# Mutating a minibinder against a nucleotidyltransferase

The starting design was a 63-residue minibinder that lay against its target, a nucleotidyltransferase, through a strand, helices and a C-terminal loop. All structures and outcomes described here are model predictions, untested by experiment.

Target sequence: MVKHKGFIAGGCFKNILSGERVKDIDVFFENEVDFLEAVDLFNSDDLVKEGWKFKYRNEKVCAFQKEGEKTWIELIQSEFGTPEEILRSFDFTVAKMAYFKKEVESEGRSKVEYTILHHPNFFEHLHMKRLVIDENIPFPISTWERTYRYAKYGYKMCRETKKKLLDAIRNTTPSENDLSMYNVGGWD

Starting binder: MYYTYTMTEEEIKEAKKKQKDEKERAKKIRKDMEKGELTEEELKKLDKKAITLIFMVLVKYGF

Structure prediction before any mutation:
Amino acid sequence: MVKHKGFIAGGCFKNILSGERVKDIDVFFENEVDFLEAVDLFNSDDLVKEGWKFKYRNEKVCAFQKEGEKTWIELIQSEFGTPEEILRSFDFTVAKMAYFKKEVESEGRSKVEYTILHHPNFFEHLHMKRLVIDENIPFPISTWERTYRYAKYGYKMCRETKKKLLDAIRNTTPSENDLSMYNVGGWD
Amino acid sequence: MYYTYTMTEEEIKEAKKKQKDEKERAKKIRKDMEKGELTEEELKKLDKKAITLIFMVLVKYGF
């Protein structure tokens, strides 16, 4: 029943909850072996017969798209970790939601359970359209760029987050990789 | 401490039987949240509806 060990995290949840089309579904993995197995699955004859097509791969992502649909599945290889570890690496609390499944055994039977893991303030900040960073800013320039994208959806930073981000940017020496599309905190 | 919500595949299928349009369900959730002056209990109910909607949309991707 469970085909791969990936979990969904990041920006698609905001799209679902706003009634917008889900453009990209970003799938993370605990380790590289699980990632490679998922790539093999999406290239398998069964999924190709269902209409899944490979689109591209780079050092951060391997992407697939189902024929006749605009939604992309992006398999992420730029970071590995448990769902909680991945969410803790994200910048904004409104990006901190993950969806995954696992097989559990109960009374000698295997069944599938689905779990959503989210930051305690995810819904509050989503409803308020408030950008809050309460943990890490590993890539401050990328986080700064993402504030512009979120502003188009009506999100605004709280005062504490503004101070934190400005301080983090002041201590940064920018490099060509700072504007990477798929950095640790970069989900819209 | 992060929060979790869990549903079985059977519970998700049962929830899907009650829903006709995912977009309209999302609009209703947003409209109800924008009414203002919601109690904590009302907010918890809306959050649970939002969680259920996420399960219903994403289960089809086989993750």

The binder's N-terminal strand paired with the target strand running from Tyr114 to His118. Its short first helix touched the target's Tyr114, and its second passed over Leu17, Ser18 and His127. The third helix presented nonpolar side chains to the target's Phe13, Ile16, Tyr99, Ile116 and Phe123, and the closing loop reached Ile25 and Ile73. Each design added one binder mutation to the running best, initially this starting sequence.

## 1. Glu9Arg

The binder with Glu9Arg was predicted to roughly match the running best. In the first helix, Glu9 had packed on the target's Tyr114 and made a backbone hydrogen bond with Val112. Arginine lost both and brought a positive charge near the target's Lys111. These changes looked unfavorable, so the contacts did not explain the tie. The starting design remained the running best.

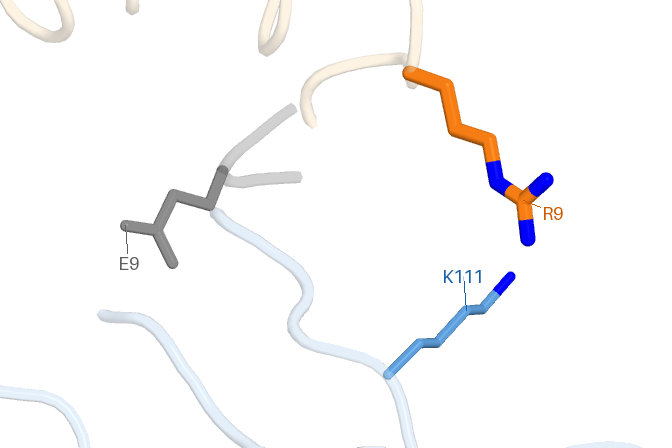
Glu9Arg near the target's Lys111, with the old binder laid onto the new pose, the old side chain gray, the new one orange and target residues blue. In every panel, a dashed line is a polar contact in that particular model; a bond that most other predictions lack is treated as absent in the text.

## 2. Ala26Leu

With Ala26Leu, predicted binding improved greatly. Ala26, in the second helix, had touched only the target's Leu17, whereas leucine also reached Ser18. The larger nonpolar side chain probably covered surface that a methyl group could not. Elsewhere, the binder's Tyr5 and Met7 gained packing on the target's Ile116 and Tyr114, respectively, and Glu9 formed a salt bridge with the target's Lys111. This design became the running best.

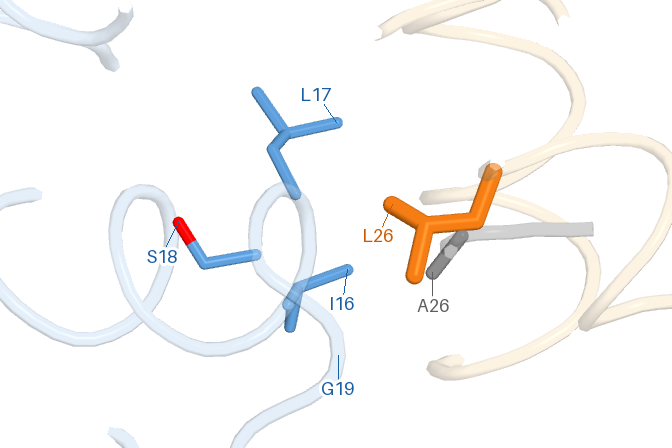
Ala26Leu beside the target's Ile16, Leu17, Ser18 and Gly19.

## 3. Tyr3Gln

The Tyr3Gln variant was expected to lose affinity for the target. Tyr3, in the binder's strand, had made a backbone hydrogen bond with the target's His118 and packed on both His118 and Pro120. Glutamine kept the bond and the proline contact but no longer packed on the histidine. A flexible amide was probably a poor substitute for a flat ring here, and tyrosine was retained.

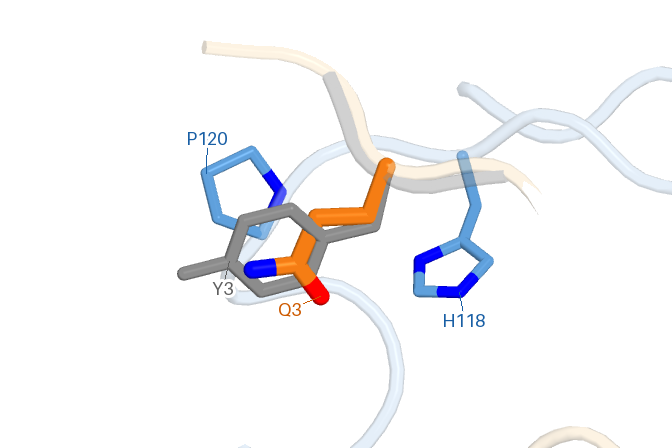
Tyr3Gln with the target's His118 and Pro120.

## 4. Lys60Glu

Lys60Glu left the binder's modelled hold on the target much looser. In the running best, this lysine of the closing loop formed a salt bridge with the target's Glu69 and a backbone hydrogen bond to Lys66. Glutamate made no lasting contact. Reversing the charge probably turned attraction to Glu69 into repulsion, and the mutation was dropped.

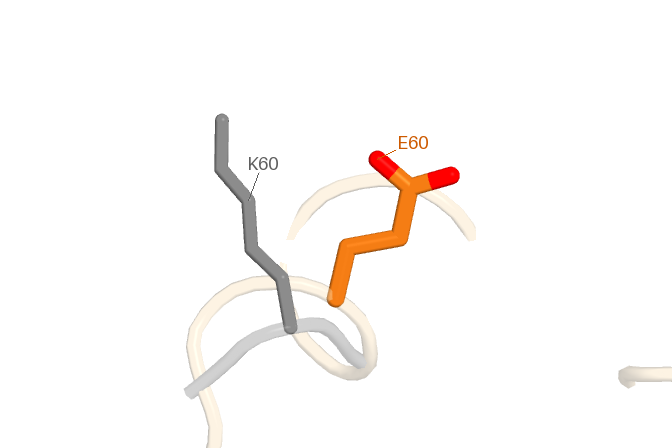
Lys60Glu, with the old binder laid onto the new pose and no target residue near enough to draw.

## 5. Ile54His

The Ile54His change sharply decreased the binder's computed affinity. From the third helix, Ile54 had packed against the target's Phe13, Leu17 and Tyr99. Histidine gave up these partners and met Ile16 instead. Its polar ring likely suited this hydrophobic patch poorly, since burying ring nitrogens without hydrogen-bond partners is costly. Isoleucine stayed.

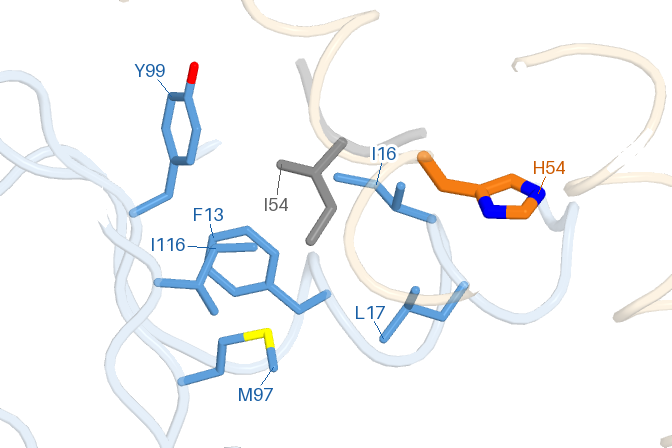
Ile54His among the target's Phe13, Ile16, Leu17, Met97, Tyr99 and Ile116.

## 6. Tyr61Arg

Against the running best, Tyr61Arg lost on predicted affinity. Tyr61, in the closing loop, had rested on the target's Ile25, Trp52, Glu69, Thr71 and Ile73, and hydrogen-bonded to Thr71. Arginine merely grazed Ile25 and Thr71 and formed no salt bridge with Glu69. The site appeared to favor tyrosine's pairing of a broad ring with a hydroxyl, and the mutation was discarded.

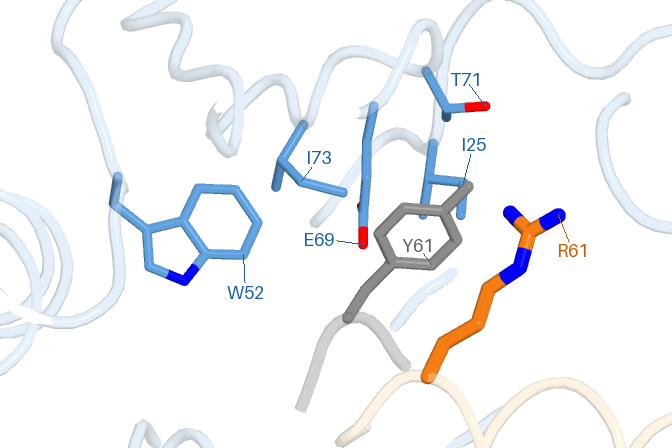
Tyr61Arg with the target's Ile25, Trp52, Glu69, Thr71 and Ile73.

## 7. Phe63Ile

The binder with Phe63Ile was predicted to underperform the running best. Both side chains at this C-terminal position touched the target's His4, Ile8, Val27 and Ile73, so the difference did not lie in their partners. The smaller, branched isoleucine may have filled the space less completely. Phenylalanine was kept.

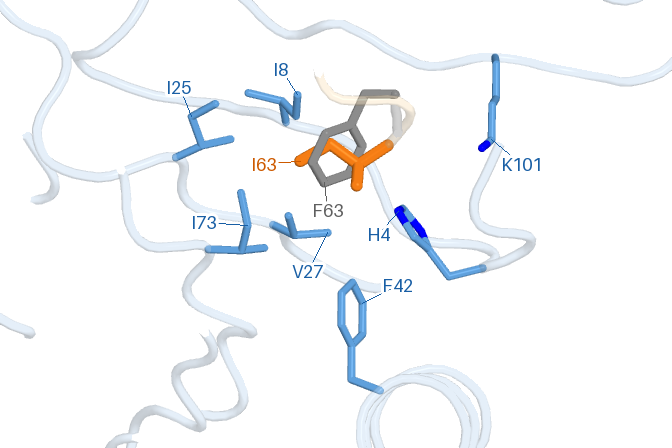
Phe63Ile amid target residues including His4, Ile8, Val27 and Ile73.

## 8. Met33Phe

With Met33Phe, modelled binding deteriorated greatly. Met33, in the second helix, had lain against the target's Phe123, Leu126 and His127. Phenylalanine kept Phe123 and Leu126, added Leu17, and exchanged packing on His127 for a backbone hydrogen bond. The contacts offered little explanation for so large a loss, although a rigid ring may have fitted less easily than a flexible chain. Methionine remained.

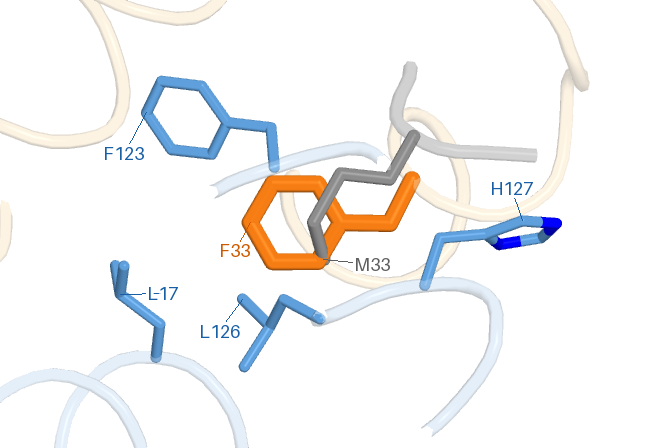
Met33Phe beside the target's Leu17, Phe123, Leu126 and His127.

## 9. Leu58Met

The Leu58Met variant was expected to lose much of its affinity. In the third helix, Leu58 had contacted the target's Ile8 and Tyr99, and methionine extended this to Phe13. Elsewhere, the binder's Tyr5 and Met7 lost their packing and Glu9 its salt bridge. The longer chain may have disturbed how the binder sat, outweighing the added contact. It was not carried forward.

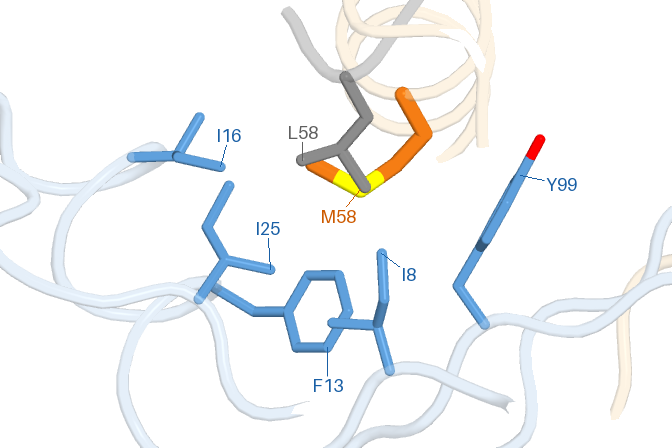
Leu58Met with target residues including Ile8, Phe13 and Tyr99.

## 10. Ile51Tyr

Ile51Tyr left the computed grip on the target far looser. Ile51, also in the third helix, had nestled against the target's Tyr99, Tyr114, Thr115 and Ile116. Of these, tyrosine kept only Ile116, turning toward Phe123 and a hydrogen bond with His118. The ring was probably too large for the original niche, and its new contacts seemed not to compensate. Isoleucine was retained.

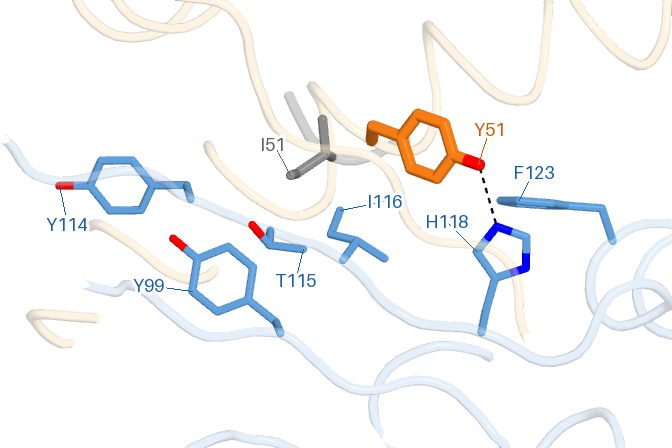
Ile51Tyr among the target's Tyr99, Tyr114, Thr115, Ile116, His118 and Phe123.

## 11. Thr4Phe

The Thr4Phe change greatly decreased the binder's predicted affinity. Thr4 had packed on the target's Leu117 from within the paired strand, whereas phenylalanine found no stable partner. The binder's Leu26 also lost contact with the target's Leu17. Threonine is compact and favors strands, and the bulky ring may have unsettled the pairing. The mutation was set aside.

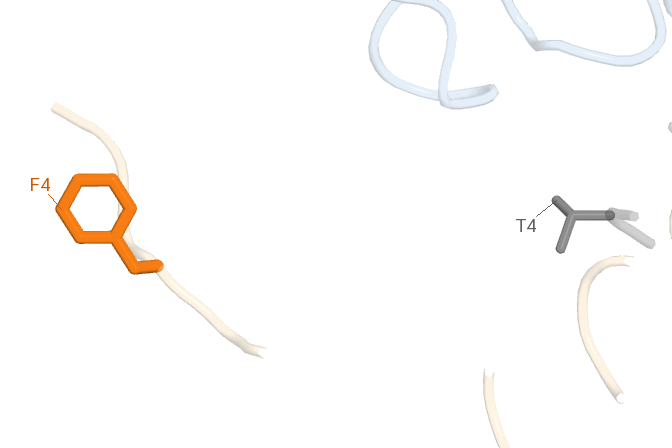
Thr4Phe, with the old binder laid onto the new pose and no target residue within drawing range.

## 12. Tyr3Ile

Against the running best, Tyr3Ile lost heavily on modelled affinity. Like tyrosine, isoleucine packed on the target's His118 and Pro120 and kept the backbone bond. However, the neighboring binder residue Tyr2 lost its hydrogen bonds to the target's Lys96 and Glu135. Together with the glutamine result, this suggested that the ring's shape mattered beyond simple hydrophobicity. Tyr3 stayed.

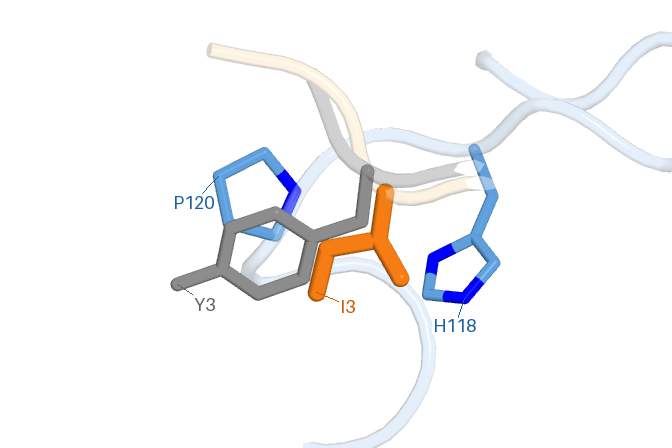
Tyr3Ile against the target's His118 and Pro120.

## 13. Glu34Arg

The binder with Glu34Arg was predicted to fall far short of the running best. Glu34, in the second helix, had leaned on the target's His127. Arginine made no persistent contact, and the binder's Leu26 and Asp47 lost their packing on the target's Leu17 and Ile116, respectively. Its length or positive charge may have been poorly accommodated. The running best was unchanged.

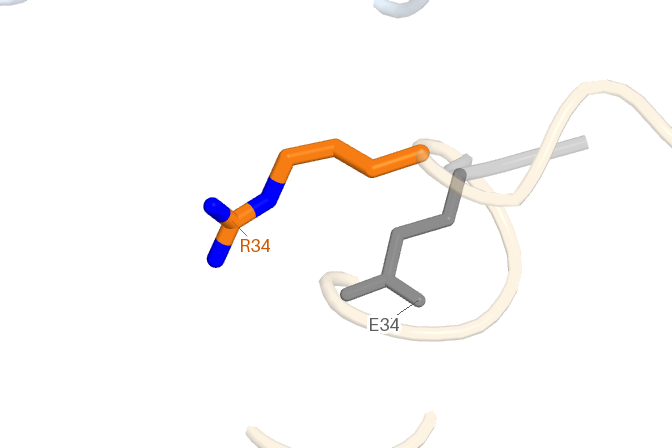
Glu34Arg, with the old binder laid onto the new pose and no target residue close enough to show.

## 14. Tyr3Lys

With Tyr3Lys, computed binding deteriorated sharply. Lysine preserved tyrosine's backbone bond and its packing on the target's His118 and Pro120, although the binder's second helix lost contacts with the target's Leu17 and His127. The local contacts did not account for the result, but it agreed with the glutamine and isoleucine designs in suggesting a preference for a ring. Tyrosine was again kept.

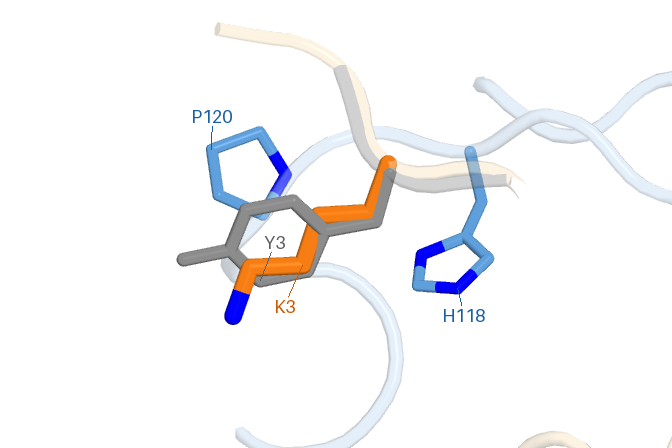
Tyr3Lys alongside the target's His118 and Pro120.

## 15. Thr6Ser

The Thr6Ser variant was expected to lose a great deal of affinity. At this strand position, both residues touched the target's Glu113 and hydrogen-bonded to Thr115. The binder's flanking Tyr5 and Met7, however, lost their packing. Serine lacks threonine's methyl branch and may have supported the strand less well. The mutation was not adopted.

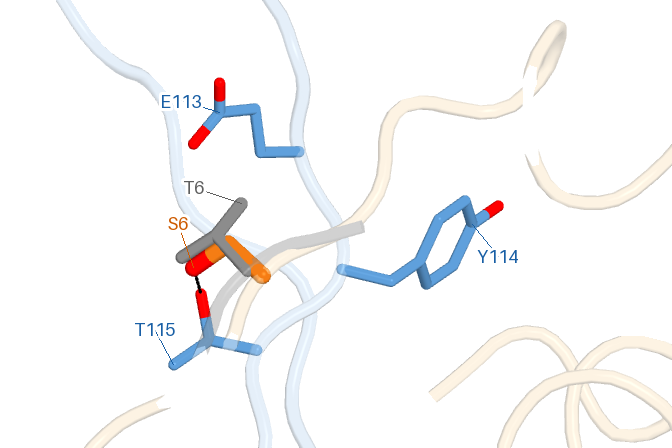
Thr6Ser with the target's Glu113, Tyr114 and Thr115.

## 16. Glu34Ser

Glu34Ser left the binder's predicted hold on the target tighter. Where glutamate had packed on the target's His127, serine only brushed it, so no new contact explained the gain. Considered with the arginine result, this suggested that a short, uncharged side chain suited the position better than a long, charged one. This design became the running best.

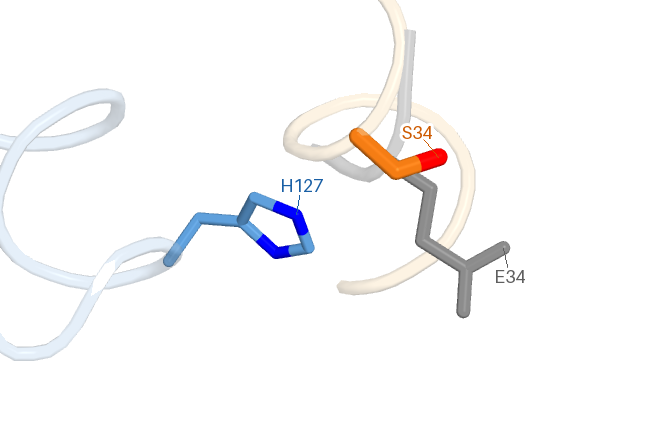
Glu34Ser next to the target's His127.

## The final design

The best design overall was Ala26Leu + Glu34Ser. It was predicted to bind far better than the starting design, and its interface was modelled with confidence.

Final binder: MYYTYTMTEEEIKEAKKKQKDEKERLKKIRKDMSKGELTEEELKKLDKKAITLIFMVLVKYGF

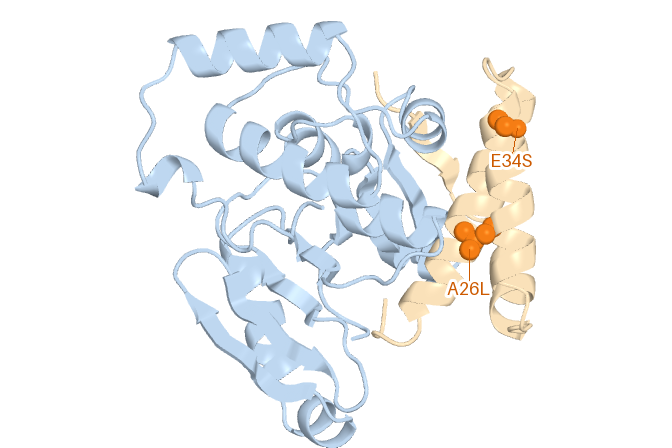
The final complex, with the target pale blue, the binder pale orange and the side chains of Leu26 and Ser34 as orange spheres.

## What the target wants from a binder

The predictions favored a binder strand paired with the target's Tyr114 to His118, with an aromatic ring at binder position 3 and threonine at positions 4 and 6. In the third helix, they favored the branched aliphatic residues Ile51, Ile54 and Leu58 against the hydrophobic surface around the target's Tyr99. The second helix did best with leucine at 26 over the target's Leu17, flexible methionine at 33 by Phe123, and small, neutral serine at 34. In the closing loop, the preferred residues were a positive Lys60 opposite the target's Glu69 and the aromatic Tyr61 and Phe63 near its Ile73.

The models argued against bulky rings at binder positions 4, 33 and 51, a polar ring at 54, arginine at 34, a negative charge at 60, and removal of the rings at 3, 61 and 63. Even the conservative Leu58Met and Thr6Ser were costly in predicted affinity, suggesting that this target rewards close fit of shape as well as the right class of side chain.